# Mutating a minibinder against an IS3 family transposase

Our starting design is a 74-residue minibinder that lays two helices against an IS3 family transposase from Lactobacillales. All structures and binding outcomes here are computed rather than measured.

Target sequence: MKELDIHSVTVNKWKAASASKTKVEQRPNLLKQDFSTTGLNQKWTADMTYIQTKRNGWCYLSTIMDLHSRRIIGYSFSKKMDTKLIMKTLESAVQNRTVTEGLIIHSDLGTQYTSDKYNKRLNELHIRHSYSRKGCPYDNAPMESFHASLKKECVYPVPVFENYETAAAALFEYVHAFYNRKRIHSSLGYQTPLQVEIATLTSQMAA

Starting binder: MSHHSHHLSSPSEVLKLFKKIVESFEKKYPNNPSEVLEFIDEAQPFFLGVFEDDPEEVERIREAFEELREKVLQ

The predicted pose of the binder on its target:
Amino acid sequence: MKELDIHSVTVNKWKAASASKTKVEQRPNLLKQDFSTTGLNQKWTADMTYIQTKRNGWCYLSTIMDLHSRRIIGYSFSKKMDTKLIMKTLESAVQNRTVTEGLIIHSDLGTQYTSDKYNKRLNELHIRHSYSRKGCPYDNAPMESFHASLKKECVYPVPVFENYETAAAALFEYVHAFYNRKRIHSSLGYQTPLQVEIATLTSQMAA
Amino acid sequence: MSHHSHHLSSPSEVLKLFKKIVESFEKKYPNNPSEVLEFIDEAQPFFLGVFEDDPEEVERIREAFEELREKVLQ
Repeated sequence: MKELDIHSVTVNKWKAASASKTKVEQRPNLLKQDFSTTGLNQKWTADMTYIQTKRNGWCYLSTIMDLHSRRIIGYSFSKKMDTKLIMKTLESAVQNRTVTEGLIIHSDLGTQYTSDKYNKRLNELHIRHSYSRKGCPYDNAPMESFHASLKKECVYPVPVFENYETAAAALFEYVHAFYNRKRIHSSLGYQTPLQVEIATLTSQMAA
Repeated sequence: MSHHSHHLSSPSEVLKLFKKIVESFEKKYPNNPSEVLEFIDEAQPFFLGVFEDDPEEVERIREAFEELREKVLQ
């Protein structure tokens, strides 16, 4: 009885591992919903969201979040949802941060994030790329929470933005002036993302 | 697009809104020009990206941001 159970599990494991190894090794889920961190620049998440405008239709906000502080550390806005948009966002984040070995960036399986260009740049930066499982929003829950807050606090309370430029200005003010600097999070012990960043850096300097 | 690629919001409308945001930020940090300069430094590449397909606007934005920096450093 135990031998049959062990054998059956072993056979299934070999078959699953073989098929899974071909796909999973290329696009692994490294986070596995472990969003915990001990400091800045350990785990980042990247995603895009859609912003409606009257004159320009759907426009696209691309963001990168540091999971330690929940700060948005890179963001770009465009009329096109393409690889160029997420590349600009990545370069913005790394310009302002110290990228250390072992940093993980997590994204969904969008064609932009799976592109050779994006992944080549991550390899050059020594950033490991983690991917959500298909159809699993829980794998990127912190970024989904940010998008919900952005929509609830910046987008839905006002009339649909007239155009791309008006939306861009509102999004910049929300991310920089409100979300990062003023928005208190219970998950951060009722601190703002900026307060957590300062506290973390001050602790590192005192050590 | 015809000559100036300007739709509903003129470039001056966006810069006008940004100037109001900078003034609000200066009130919060009245004796800390480095905080205001950091804010301006974050805004510039974002808005240059927003207008990247309009070279005249890119140049106007660069000039406007430089004027803002000079004002803060006075």

The binder's helix 1 runs along the target's Glu165, Ala169, Glu173 and Arg181. From helix 2, Phe39, Ala43, Phe46 and Phe47 gather around the target's Phe172. In the loop beyond, Glu52 forms salt bridges with the target's Lys84 and Lys88.

Each step mutates the current lead, the best design so far, and is judged against it.

## Step 1: F25Y/A43D

Problem: Is the predicted effect of F25Y/A43D on affinity enhancing, neutral or detrimental?

Solution: Strongly detrimental, and the variant cannot be placed reliably. In the lead, Phe25 packs against the target's Arg181, and Ala43 against its Phe172. Burying aspartate's charge beside an aromatic ring is probably costly, though the new hydroxyl at position 25 may also contribute.

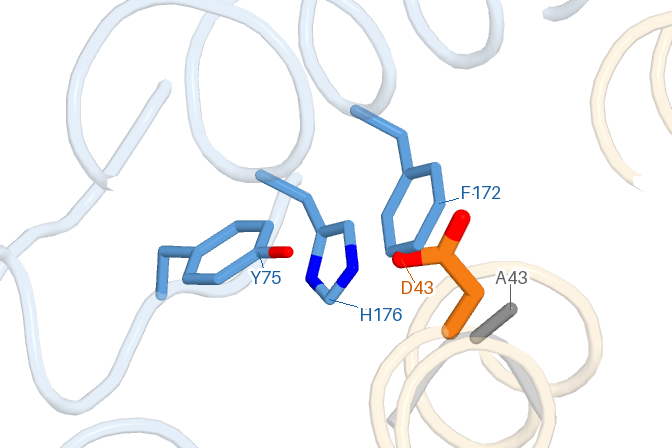
A43D laid onto the lead's pose near the target's Tyr75, Phe172 and His176, with the old side chain gray, the new one orange and target residues blue. The close-ups each come from a single predicted structure, whose polar contacts are dashed; the text counts only contacts that most of the models share.

## Step 2: A43M

Problem: True or false: A43M weakens predicted binding.

Solution: True, greatly, and no dependable pose remains. Methionine is nonpolar like alanine, but much longer. Since it is the only mutation, we can infer that the binder has little room to spare opposite the target's Phe172.

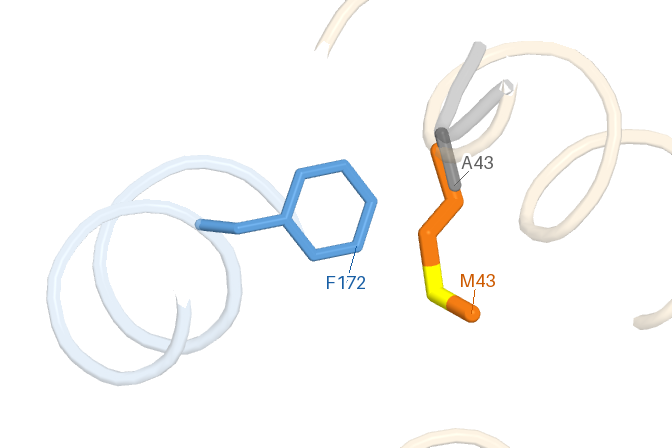
A43M beside the target's Phe172.

## Step 3: F18N/A43W

Problem: In predicted binding, is F18N/A43W an improvement or a regression?

Solution: A large regression, with an uncertain placement. Both original residues touch the target's Phe172. Asparagine replaces a hydrophobic ring on helix 1 with a polar group, while tryptophan plausibly overfills alanine's space. We cannot separate their effects.

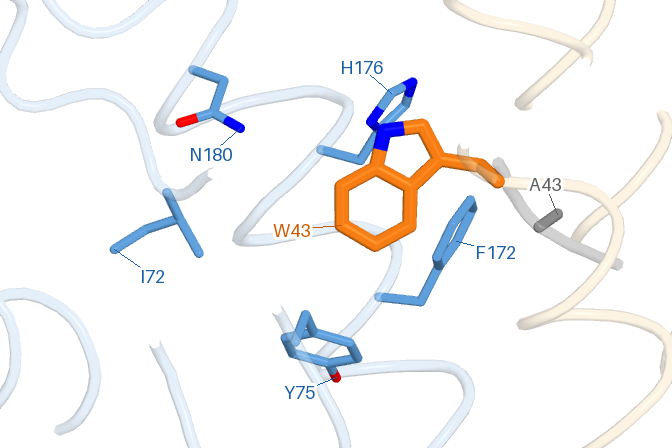
A43W with the target's Ile72, Tyr75, Phe172, His176 and Asn180.

## Step 4: E42K/F46V

Problem: Weaker or stronger in the prediction: the binder with E42K/F46V?

Solution: Much weaker, without a convincing pose. The binder's Glu42 hydrogen-bonds to the target's His176, and lysine reverses its charge. Phe46 spans the target's strand at Tyr75, Ser76 and Phe77 and its helix at Ala168 and Phe172, a gap valine is probably too short to fill. Either change could be responsible.

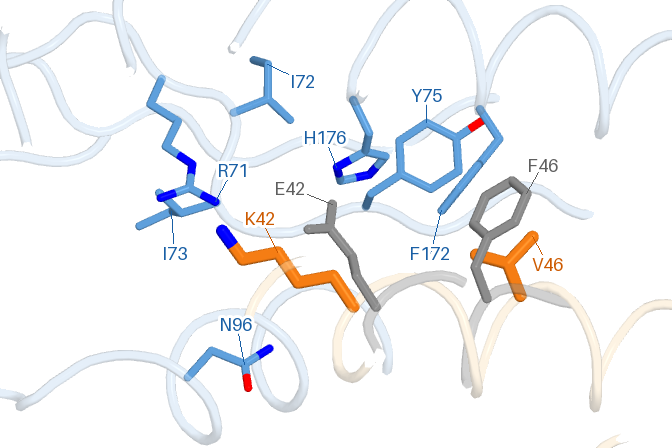
E42K/F46V with target residues including Arg71, Tyr75, Phe172 and His176.

## Step 5: F25Q/F46L/E52D

Problem: If we make F25Q/F46L/E52D, do we lose predicted affinity?

Solution: Yes, it falls steeply, and the binder finds no clear seat. Glutamine removes the ring lying against the target's Arg181, leucine lacks Phe46's broad face, and aspartate shortens the reach toward the target's Lys84 and Lys88. Any of these might matter.

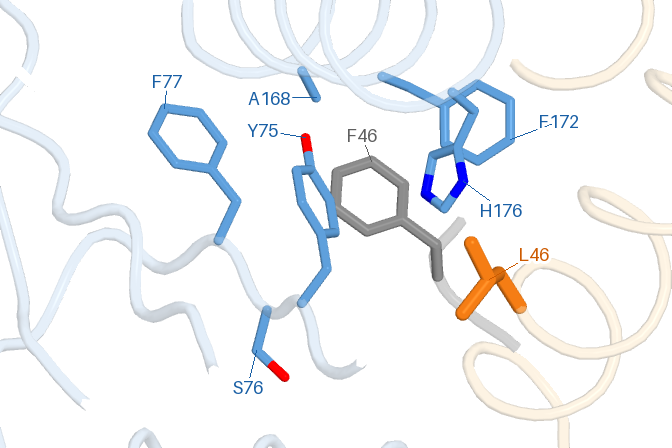
F46L among the target's Tyr75, Ser76, Phe77, Ala168, Phe172 and His176.

## Step 6: S9R/F39A/A43E

Problem: Is S9R/F39A/A43E predicted to improve on the current lead?

Solution: No, it is a long way backward, with no trustworthy pose. The binder's loop residue Ser9 only grazes the target's Asn163 and Glu165. The likelier trouble lies on helix 2, where Phe39 no longer offers a ring to the target's Phe172 and His176, and position 43 gains both bulk and charge.

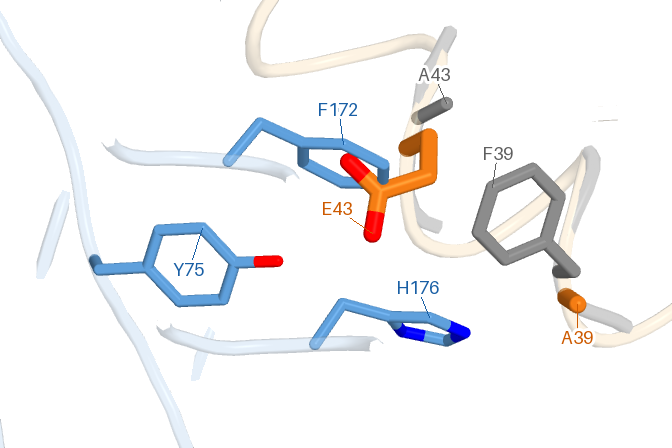
F39A/A43E laid onto the lead's pose near the target's Tyr75, Phe172 and His176.

## Step 7: S9L/A43I/V50L

Problem: How should we classify the predicted effect of S9L/A43I/V50L: enhancing, neutral or detrimental?

Solution: Severely detrimental, and the binding geometry is unresolved. All three side chains grow. The binder's Val50 sits against the target's Tyr164 and Ala168, where leucine may fit poorly. Crowding at position 43 could be enough, however, so we learn little about the other two sites.

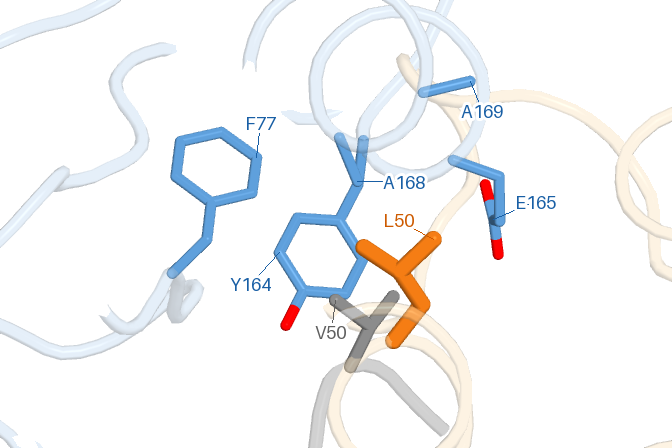
V50L laid onto the lead's pose near target residues including Phe77, Tyr164 and Ala168.

## Step 8: E35D

Problem: True or false: E35D makes this a weaker binder in the prediction.

Solution: False, it becomes stronger, and E35D is carried forward. On helix 2, Glu35 just brushes the target's Arg181, while the shorter Asp35 keeps the charge but holds no lasting contact. Elsewhere, the binder's Phe47 gains packing against the target's Ala168. A subtle reseating is possible, but the mutated residue's contacts do not explain the gain.

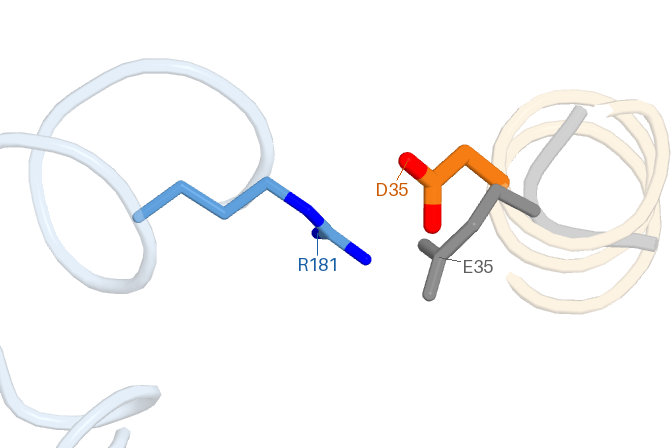
E35D near the target's Arg181.

## Step 9: S9Y/E42Y

Problem: For modelled binding, is S9Y/E42Y an improvement or a regression?

Solution: Neither; it performs on par, and we keep the current lead. Position 9 stays clear of the target. Glu42's hydrogen bonds to the target's Tyr75 and His176 give way to Tyr42 packing against Ile73, Tyr75, Asn96 and Phe172. The binder's Asp35 also gains a salt bridge to Arg181. These new contacts may offset the lost bonds.

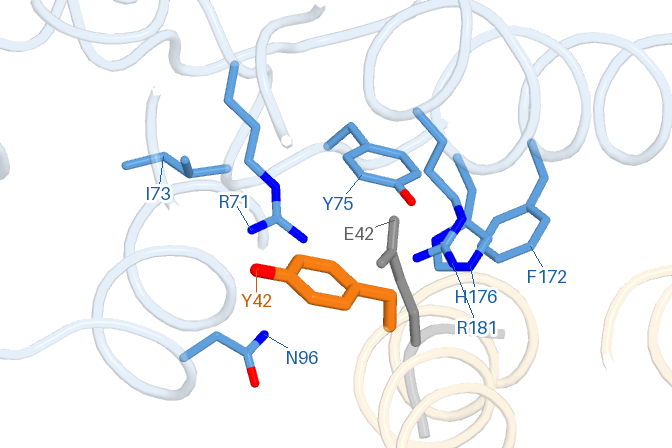
E42Y with target residues including Ile73, Tyr75, Asn96, Phe172 and His176.

## Step 10: S9Y/F47V

Problem: Is the binder with S9Y/F47V expected to be weaker or stronger?

Solution: Far weaker. Phe47 covers the target's Ala168, Ala169 and Phe172, whereas Val47 makes no steady contact. The pose shifts: the binder's Leu8, Tyr9 and Phe18 gain contacts, but Glu42 loses the target's Tyr75 and Phe46 loses its Ser76. Because S9Y was tolerated in step 9, the missing ring is the likelier cause.

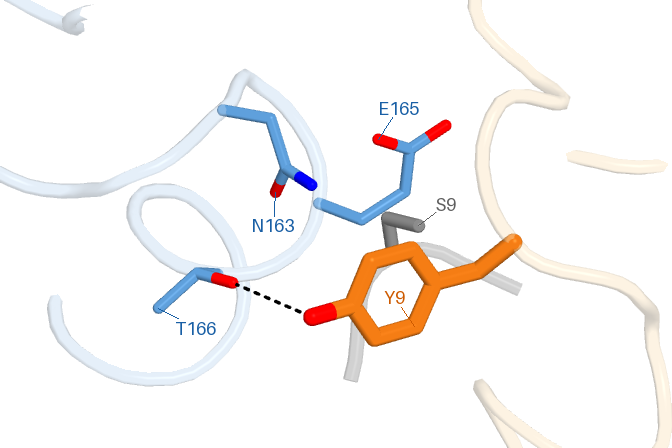
S9Y beside the target's Asn163, Glu165 and Thr166.

## Step 11: S10A/V14G

Problem: Does making S10A/V14G cost us predicted affinity?

Solution: No, we gain a great deal, and this becomes the current lead. Neither position, in the loop or on helix 1, touches the target consistently just before or after the change. Farther away, the binder's Tyr29 gains a hydrogen bond to the backbone of the target's Ala177, and Asp35 bridges to Arg181. Trimming these side chains may let helix 1 settle differently, but the contacts reveal neither the mechanism nor which mutation matters.

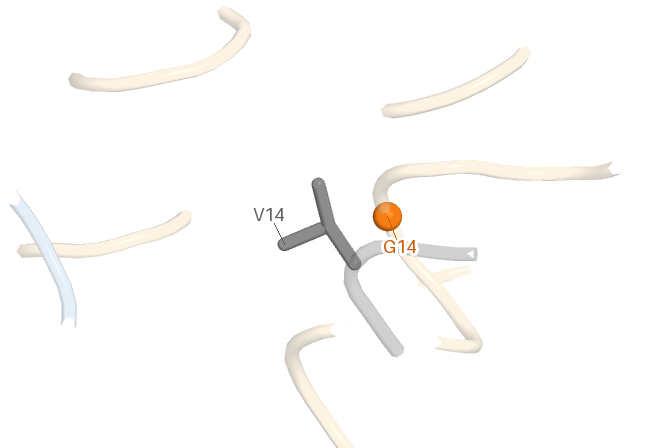
V14G with the old binder laid onto the new pose and no target residue close enough to draw.

## Step 12: G49D

Problem: Does G49D improve on the current lead's predicted binding?

Solution: No, it is on par and is not adopted here. On helix 2, Gly49's backbone hydrogen bond to the target's Lys88 is replaced by Asp49's packing and salt bridge with that lysine. Meanwhile, the binder's Val50 loses its backbone hydrogen bond to Tyr164. The gain and the losses may cancel.

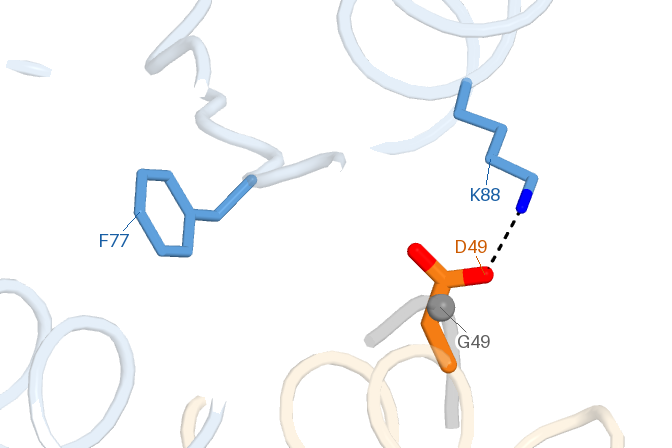
G49D with the target's Phe77 and Lys88.

## Step 13: F39L/A43F

Problem: Enhancing, neutral or detrimental: what is predicted for F39L/A43F?

Solution: Heavily detrimental, leaving no credible pose. The pair effectively moves a ring one turn along helix 2. Leucine probably covers the target's Phe172 and His176 less well, while phenylalanine likely crowds Phe172. Every variant that enlarges Ala43 fares badly, although only A43M tests that position alone.

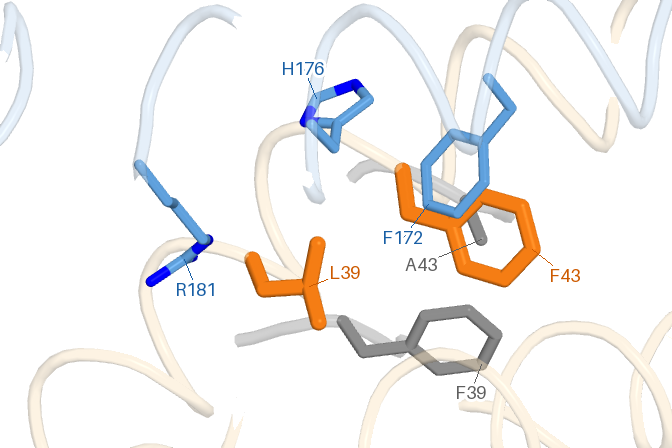
F39L/A43F with the target's Phe172, His176 and Arg181.

## Step 14: F18Y

Problem: True or false: F18Y lowers predicted affinity.

Solution: False; it barely shifts, and the lead stands. Although the binder's Phe18 touches the target's Phe172 in the starting design, it has no persistent target contact in the current lead, and neither does Tyr18. Keeping the ring probably preserves the binder's own packing.

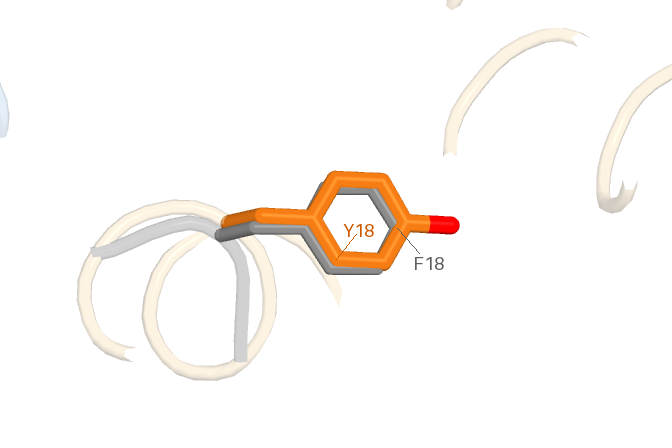
F18Y, with no target residue near enough to draw.

## Step 15: F46S

Problem: By predicted binding, does F46S count as an improvement or a regression?

Solution: A major regression, and the pose can no longer be trusted. Small, polar serine cannot replace a ring that reaches the target's Tyr75, Ser76, Phe77, Ala168 and Phe172. This single mutation suggests that Phe46 is an anchor, consistent with the variants carrying valine or leucine there.

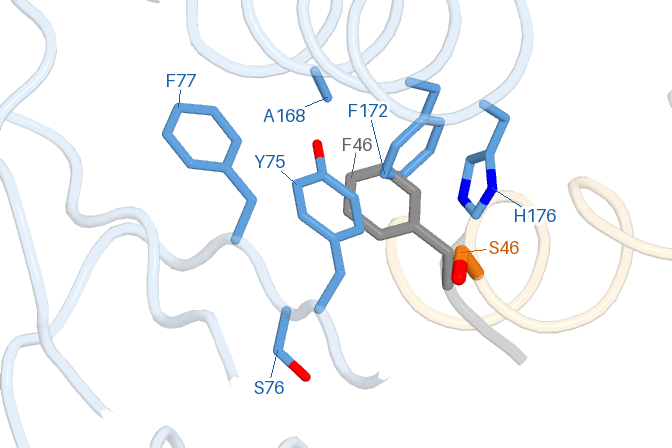
F46S among the target's Tyr75, Ser76, Phe77, Ala168, Phe172 and His176.

## Step 16: E13P/L17I/G49D

Problem: Weaker or stronger, as modelled: the binder with E13P/L17I/G49D?

Solution: Stronger, and all three mutations are kept. On helix 1, Pro13 removes a negative charge close to the target's Glu165. Ile17 retains leucine's contact with Ala169 and adds one with Glu165. Asp49 again pairs with Lys88, and Val50 again loses its backbone hydrogen bond. Since G49D alone is neutral, relieved repulsion or better helix 1 packing probably helps, but no variant separates them.

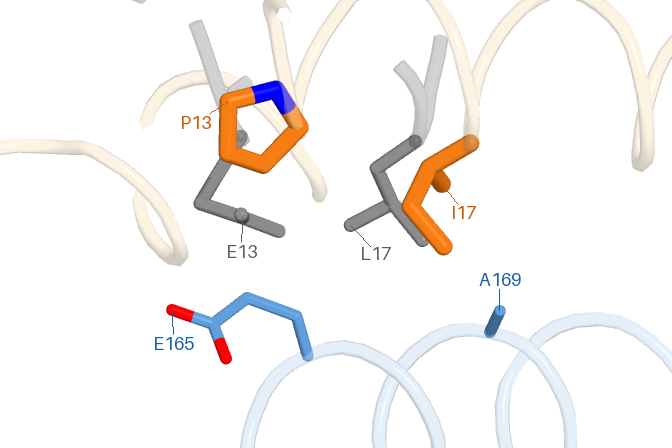
E13P/L17I beside the target's Glu165 and Ala169.

## What this target wants from a binder

The best design overall carries S10A/E13P/V14G/L17I/E35D/G49D. Its predicted binding is far better than the starting design's, and its interface is modelled with confidence.

Final binder: MSHHSHHLSAPSPGLKIFKKIVESFEKKYPNNPSDVLEFIDEAQPFFLDVFEDDPEEVERIREAFEELREKVLQ

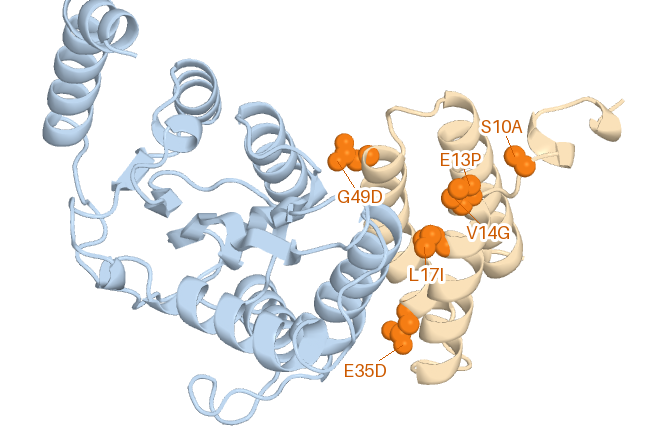
The final complex, with the target pale blue, the binder pale orange and the side chains that differ from the start as orange spheres.

The predictions favor an aromatic cluster around the target's Phe172. The binder needs a broad ring at 46 and a small residue at 43, as single mutations show. Phe39 and Phe47 also appear worth keeping, on evidence from combined mutations. Ile17, Ile21, Phe25, Val50 and Phe51 extend the nonpolar packing.

Around that core, the favored design matches the target's positive charges with acids: Asp35 and Glu38 with Arg181, Glu38 and Glu42 with Arg71, Asp49 with Lys88, and Glu52 with Lys84 and Lys88. Tyr29 hydrogen-bonds to the target's backbone at Ala177. An extra salt bridge does not guarantee a predicted gain, and changes away from the interface, as at 10 and 14, can matter greatly.

The predictions argue against enlarging Ala43, shrinking the rings on helix 2 and, more tentatively, placing an acid at 13 near the target's Glu165.